Designing a minibinder against a Mucilaginibacter protein

How can a small helical protein grip a surface that is part oily and part charged? The target, a carboxypeptidase-like regulatory domain-containing protein from an unclassified Mucilaginibacter, presents a largely hydrophobic helix near strands and loops bearing lysine and arginine. A binder must cover the apolar surface without leaving charged groups cut off from water and unpaired.

Target sequence: MTVKTTFKLLALIGCGLFIACKAKKRTPSATLLQGHIYYLSGNQMPGPGRTTGKSRGVKREILIYRPTTSKGTSGQMPLFSQINTKLVARTQSNASGYYQVKLPAGKYSVFIKEENGFFAAEADGEEHLNPVVIPAGHPLTKDFTITLHAAF

Starting binder: PPEESDEEIVLKIAKIILRLVALIMDDDAVYDDIENTFNDLKDEAKKLKSKLIKKAVALVFRQLVAVFEAYGYESFGEDLKEFIEEYLQ

Co-folded model of the target and the binder:
Amino acid sequence: MTVKTTFKLLALIGCGLFIACKAKKRTPSATLLQGHIYYLSGNQMPGPGRTTGKSRGVKREILIYRPTTSKGTSGQMPLFSQINTKLVARTQSNASGYYQVKLPAGKYSVFIKEENGFFAAEADGEEHLNPVVIPAGHPLTKDFTITLHAAF
Amino acid sequence: PPEESDEEIVLKIAKIILRLVALIMDDDAVYDDIENTFNDLKDEAKKLKSKLIKKAVALVFRQLVAVFEAYGYESFGEDLKEFIEEYLQ
């Protein structure tokens, strides 16, 4: 392949990428999603003289998918074995549990990676697991608490 | 061992981009397939030697950043921007 042919190929690919972008174009309006990942363990049941269990920030991988119902997963709440929808982003919390990620405005399902699967303990009225709605233009703060080993 | 020419590397890059765009546009695509294909792209682009070809590939890769962003893959877009600055300047 010659140098001239190489530049022609690159130009063709560039045109194809432009067309692909225009065919599905959204003006990117990424909004900061931030918050903390907490881990809660111990007995959370109310009782005489009982305090709630301990909650601490933890380092975990956070996986952000298109809106996902149980039909888009394998396994059962709160620990799924496989998420079959489109993964959009991943990030990691620090030792204090703080995480951040930039996402386009829209709705997402957020899973926290645990040793044996993907944690999500909540669903909304549309049955979307761990839902987050990212508004345009303003940071959103959302905390998640891992309750896998908490007694309720 | 004979070194691969930049022209041969660009052909591989072109094939990887076509596969990557197909995955990006597929609503059912598995994230690991996208990530592995993206890593293959970066590994091939690291082999480029010609400064002129690196600049041409950088222009194409900046358009690919726009594709990642348009389809909601912001983290791959940011990673690709960093790769361009580090390896294709």
């Amino acid at each position: 392949m010659t140098v001239k042919t190489t530049f022609k190929l690159l130009a063709l690919i560039g045109c194809g990428l432009f067309i692909a972008c225009k065919a599905k174009k959204r003006t990117p309006s990424a909004t900061l999603l931030q918050g903390h990942i907490y881990y809660l363990s111990g007995n959370q049941m109310p009782g005489p003289g009982r305090t709630t269990g301990k909650s601490r920030g933890v380092k975990r991988e956070i996986l952000i998918y298109r809106p996902t119902t149980s039909k888009g997963t394998s396994g059962q709440m709160p620990l799924f074995s496989q998420i079959n929808t489109k993964l959009v982003a991943r990030t990691q919390s620090n030792a204090s549990g703080y995480y951040q990620v930039k996402l386009p405005a829209g709705k997402y399902s957020v899973f926290i990676k645990e040793e044996n699967g993907f944690f999500a303990a909540e669903a909304d009225g549309e049955e979307h697991l761990n839902p987050v709605v990212i508004p345009a233009g303003h940071p959103l703060t959302k905390d998640f608490t891992i309750t896998l080993h908490a007694a309720f | 061992p004979p070194e691969e020419s930049d022209e041969e590397i660009v052909l591989k890059i072109a094939k990887i981009i076509l596969r990557l765009v197909a995955l990006i546009m597929d609503d059912d695509a598995v994230y690991d397939d996208i990530e592995n294909t993206f890593n293959d792209l970066k590994d091939e682009a690291k082999k480029l030697k010609s400064k002129l070809i690196k600049k041409a590939v950088a222009l194409v890769f900046r358009q690919l950043v726009a594709v990642f962003e348009a389809y909601g893959y912001e983290s791959f877009g940011e990673d690709l921007k960093e790769f361009i600055e580090e390896y294709l300047q």

All structures and binding effects here are computed, and none has been measured. The 89-residue starting binder has no reliably predicted pose. Mutations are always in the binder, and each variant is compared with the parent sequence, the best design up to that point.

Tyr31Lys in helix 2, together with Tyr73Trp in the loop before helix 4, is predicted to strengthen binding greatly. A defined pose emerges, with Lys31 lying against target Asn84, their backbones hydrogen bonded, and Trp73 resting on target Thr85 and Lys86. The broad indole may help seat the binder, though the mutations are not tested separately here. Both enter the parent sequence.

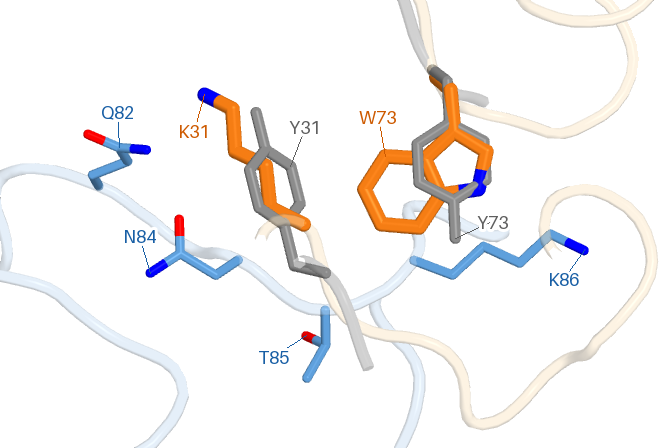
Tyr31Lys and Tyr73Trp near target Asn84, Thr85 and Lys86, with the old binder overlaid on the new pose, old side chains gray, new ones orange and target residues blue. These views use one predicted model apiece and draw its polar contacts as dashes; only those that persist from model to model count as bonds in the text.

With Glu74Phe and Glu82Gln, both in helix 4, predicted affinity falls. Position 74 trades a salt bridge to target Arg90 for packing against that arginine and target Leu87, while position 82 makes no lasting contact either way. Binder Asp28 also loses its salt bridge to target Arg66. In this pose, the new packing apparently does not repay the lost charge pairs.

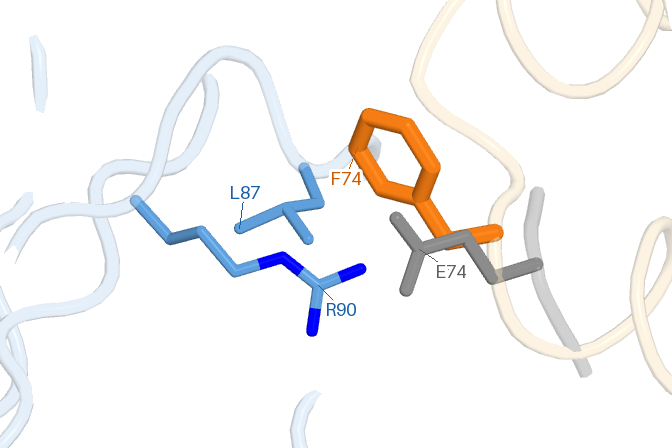
Glu74Phe beside target Leu87 and Arg90.

The variant combining Lys31Tyr, Trp73Tyr and Glu82Gln ranks far worse. It restores both original tyrosines, and the contacts with target Asn84, Thr85 and Lys86 disappear along with any dependable pose, much as in the starting binder.

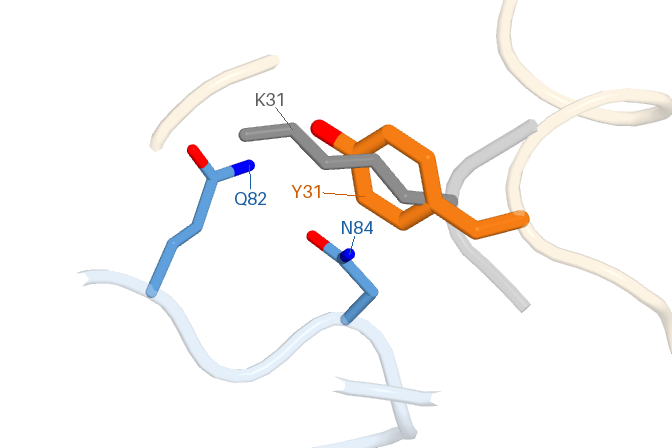
Lys31Tyr near target Gln82 and Asn84, with the variant overlaid on the earlier pose.

Trp73Gln alone is predicted to impair binding. Glutamine only grazes target Lys86, where tryptophan covered both it and Thr85. Despite new backbone hydrogen bonds elsewhere, salt bridges to target Arg66, Lys86 and Arg90 are lost, suggesting that the large ring steadies this arrangement.

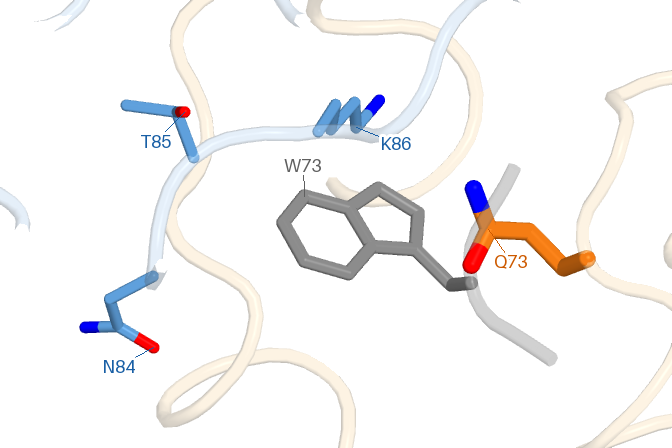
Trp73Gln beside target Asn84, Thr85 and Lys86.

Lys31Tyr, Glu74Phe and, in helix 4, Ser75Asn together make a variant far superior by the score. Tyr31 leaves target Asn84 to lie along the target's Leu87 to Arg90. Phe74 settles between two target segments, Pro28 to Ala30 and Lys102 to Pro104, and Asn75 brushes the nearby strands, where serine had no steady contact. Binder Asp32 now pairs with target Arg90, replacing Glu74.

Tyr31 and Phe74 each appeared in an inferior variant earlier, so their value seems to depend on the surrounding sequence and pose. All three mutations are carried forward.

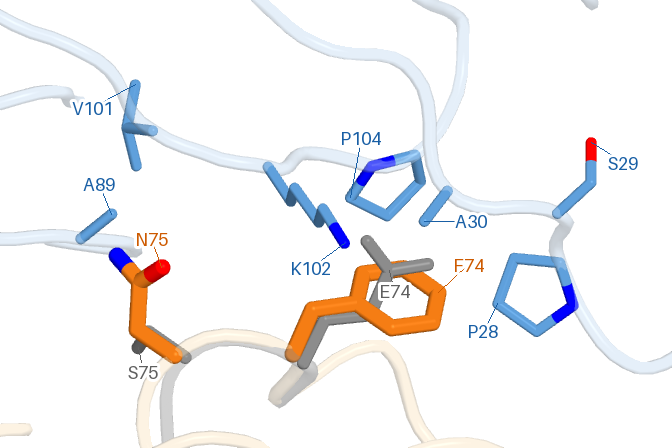
Glu74Phe and Ser75Asn among target Pro28, Ala30, Ala89, Lys102 and Pro104, with the old binder overlaid on the new pose.

Combining Glu7Ile in helix 1, Ala70Gly in helix 3 and Phe74Tyr is predicted to weaken binding sharply. Ile7 stays on the target's N-terminus but loses Thr6, and Gly70, like alanine, only skims the region around target Lys24. Tyr74 hydrogen bonds to the backbone of target Pro28 but no longer packs against Pro28 or Ser29. Either this poorer fit or glycine's tendency to destabilize helices could contribute.

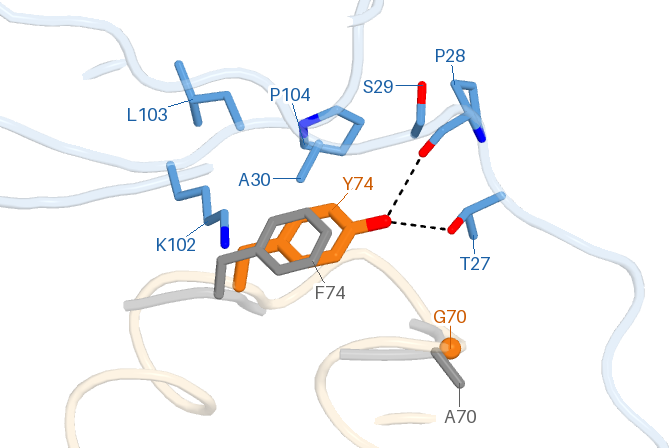
Phe74Tyr and Ala70Gly near target Thr27, Pro28, Ala30 and Lys102.

Phe74Leu by itself ranks far worse. Leucine still reaches target Ala30, Lys102 and Leu103, but not Pro28, Ser29 or Pro104. Hydrophobicity alone seems insufficient, since the smaller side chain cannot span the pocket as the flat ring does.

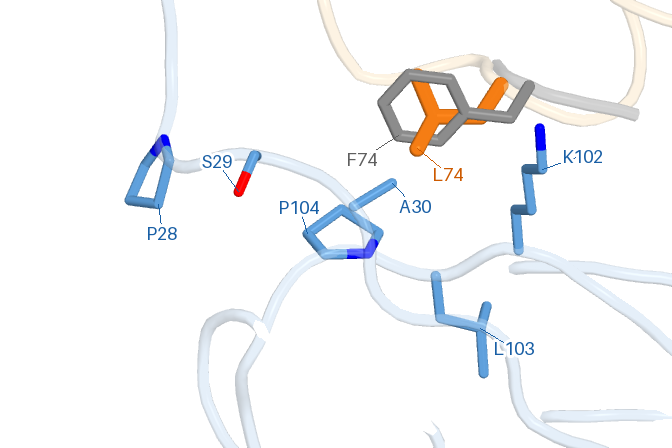
Phe74Leu between target Pro28 to Ala30 and Lys102 to Pro104.

With Glu78Asp in helix 4, predicted affinity rises. Glutamate hardly meets target Lys102, whereas aspartate forms a salt bridge with it, and binder Asn75 gains a hydrogen bond to the same lysine's backbone. The charge is unchanged, so the shorter side chain probably positions it better. Asp78 joins the parent sequence.

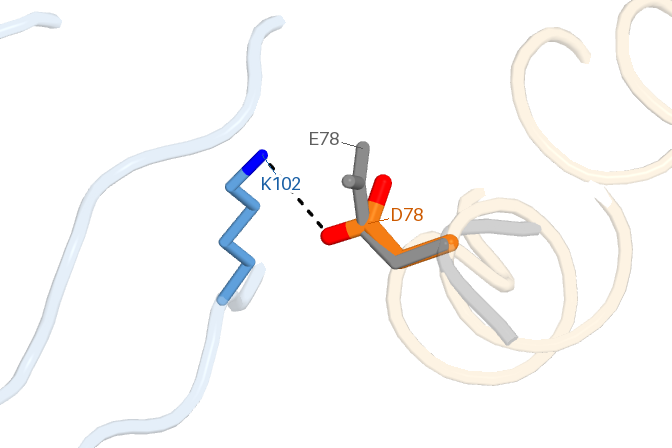
Glu78Asp beside target Lys102.

Tyr87Asn, near the end of helix 4, leaves predicted binding essentially unchanged. Neither residue keeps contact with the target, and the parent retains tyrosine.

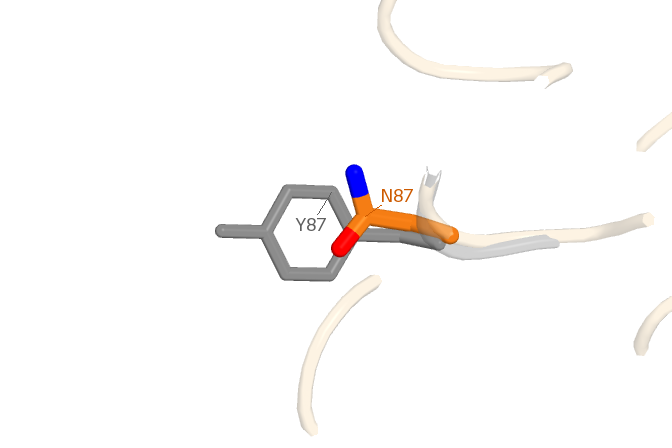
Tyr87Asn, with no target residue close enough to draw.

The helix 1 pair Val10Phe and Val21Trp is far inferior by the score. Phe10 adds target Leu9 to valine's contacts with Thr6 and Leu10, and Trp21 presses on target Gly16, Leu17 and Ala20, which valine at most brushed. However, binder Ala14 and Leu18 lose target Ile13, and binder Glu7 loses Thr6. The bulky rings may prop the helices apart.

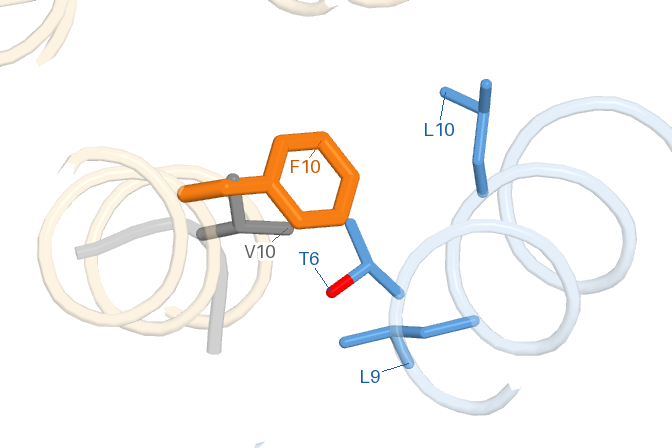
Val10Phe against target Thr6, Leu9 and Leu10.

Asp28Leu, in the loop after helix 1, plus Phe74His is predicted to impair binding severely. The pose shifts. Residue 28 gives up its backbone hydrogen bond to target Lys86 and lies against target Ala136, its loop neighbors also release Lys86, and the more polar His74 leaves the pocket altogether. Both footholds are disturbed at once, so the loss cannot be assigned to either.

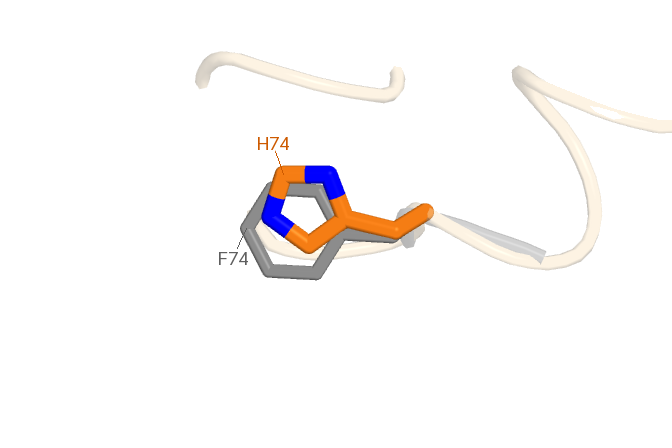
Phe74His, with the old binder overlaid on the new pose and no target residue close enough to draw.

Predicted affinity falls steeply with Glu69Lys and Tyr71Arg in helix 3. Position 69 remains at the fringe, near target Pro28. Tyr71 had hydrogen bonded to the backbone of target Ala20 while lying against target Lys24. Arginine loses that bond and brings a positive charge close to the lysine, probably adding repulsion.

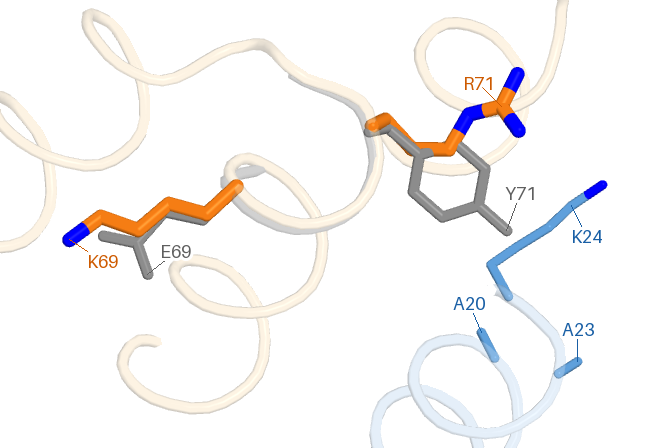
Tyr71Arg and Glu69Lys, with target Ala20, Ala23 and Lys24.

Leu52Phe, also in helix 3, together with Tyr71Asp ranks far worse. Phe52 contacts target Phe7 just as leucine did. Asp71 forms a salt bridge with target Lys24 but gives up tyrosine's packing and hydrogen bond. Complementary charge does not appear to substitute for those, although Phe52 may share the cost.

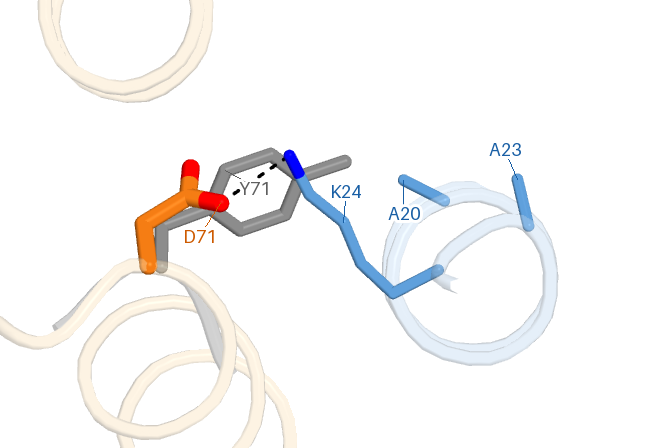
Tyr71Asp near target Ala20, Ala23 and Lys24.

Ile17Ala and Leu18Phe in helix 1, with Val60Phe in helix 3, are predicted to weaken binding greatly. Position 17 loses target Ile13 and Leu17, and position 18 loses Ile13. Phe60 spreads from target Leu10 onto Ile13, Gly14 and Leu17, but that extra coverage seemingly cannot compensate for helix 1 loosening its hold.

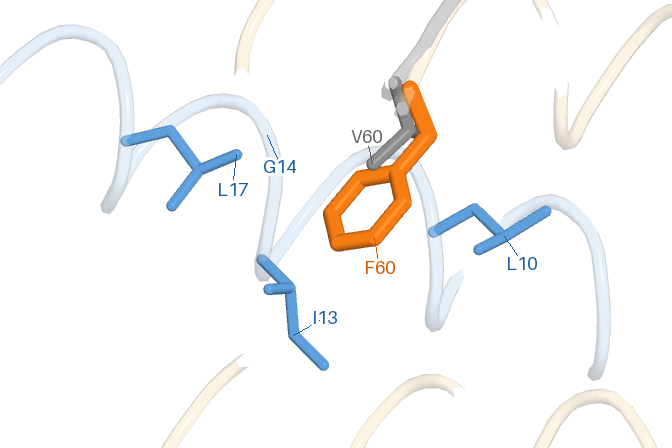
Val60Phe against target Leu10, Ile13, Gly14 and Leu17.

Ala70Trp is far inferior by the score. Alanine sits against target Lys24, while tryptophan also reaches target Cys21 and Lys25 and hydrogen bonds to the Cys21 backbone. These local gains do not explain the result, but binder Leu18 loses target Ile13, hinting that the bulk displaces the wider interface.

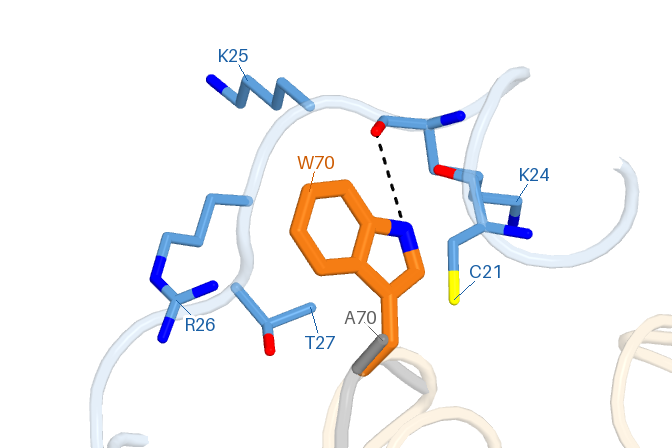
Ala70Trp beside target Cys21, Lys24, Lys25 and Thr27.

Tyr71His ranks far worse. Histidine keeps the packing on target Lys24 but not the hydrogen bond to target Ala20. All the replacements tried here lose that bond, which suggests that tyrosine's long reach and terminal hydroxyl matter.

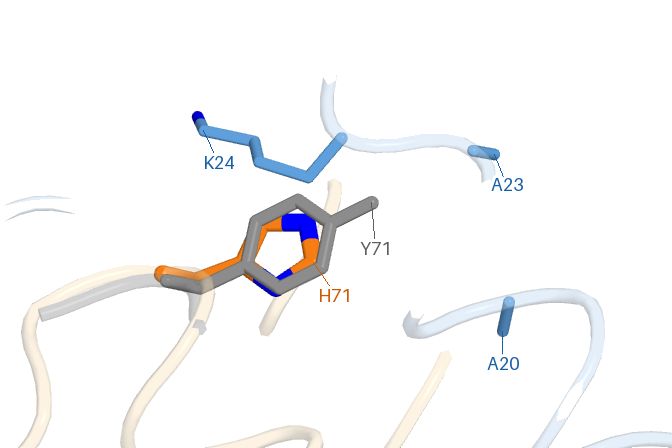
Tyr71His near target Ala20, Ala23 and Lys24.

With Ala66Lys in helix 3, Ala70Asn and Asp78Ala, predicted affinity falls. Position 66 stays in slight contact with target Cys21. Asn70 exchanges packing on target Lys24 for contact with Thr27 and a hydrogen bond to the Cys21 backbone. Ala78 cannot form the salt bridge to target Lys102, a plausible cause, though not one isolated here.

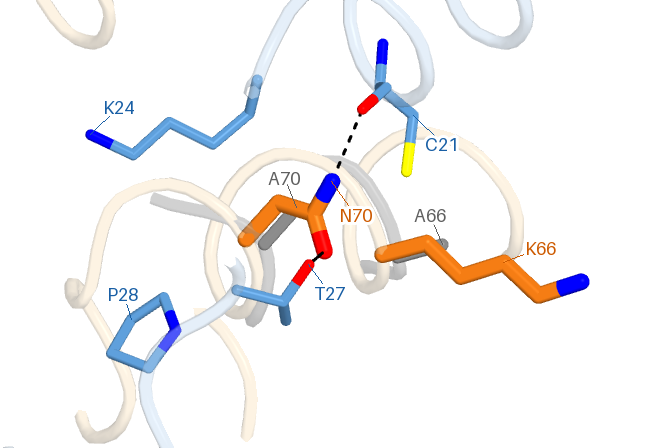
Ala70Asn and Ala66Lys near target Cys21, Lys24, Thr27 and Pro28.

Val65Ala in helix 3 ranks about level with the parent sequence. Neither side chain engages the target, and valine stays.

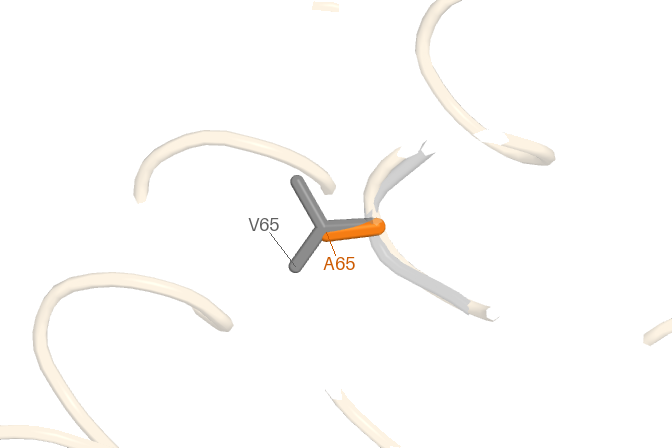
Val65Ala, with no target residue close enough to draw.

The best design overall carries Tyr73Trp, Glu74Phe, Ser75Asn and Glu78Asp, with position 31 back at tyrosine. It ranks far above the start, and its interface is predicted with confidence.

Final binder: PPEESDEEIVLKIAKIILRLVALIMDDDAVYDDIENTFNDLKDEAKKLKSKLIKKAVALVFRQLVAVFEAYGWFNFGDDLKEFIEEYLQ

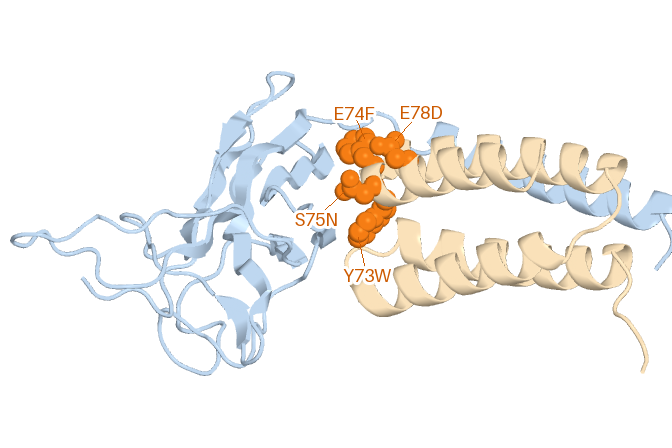
The whole final complex, with the target pale blue, the binder pale orange and side chains that differ from the start as orange spheres.

The predictions favor a binder that cradles the target's hydrophobic helix with modest aliphatic side chains, including Val10, Ala14, Ile17 and Leu18 from helix 1 and Leu52, Val60, Leu64 and Val67 from helix 3. Near target Ala20 and Lys24, they favor a small alanine at binder position 70 and tyrosine at 71. Position 74 is best served by phenylalanine, spanning the pocket between target Pro28 and Pro104. Binder Trp73 helps in the earlier pose, but makes no steady contact in the final one.

Around this core, the modelled binder pairs Asp78 and Asn75 with target Lys102, lays Tyr31 along target Leu87 to Arg90, offers Asp32 and Glu35 to Arg90, and holds Lys86 through backbone hydrogen bonds from residues 27 to 29. Binder positions 65 and 87 tolerate the changes tried. The predictions argue against smaller or more polar residues at 74, replacing Tyr71, and adding large rings along the target's helix, where new local contacts repeatedly come with losses elsewhere.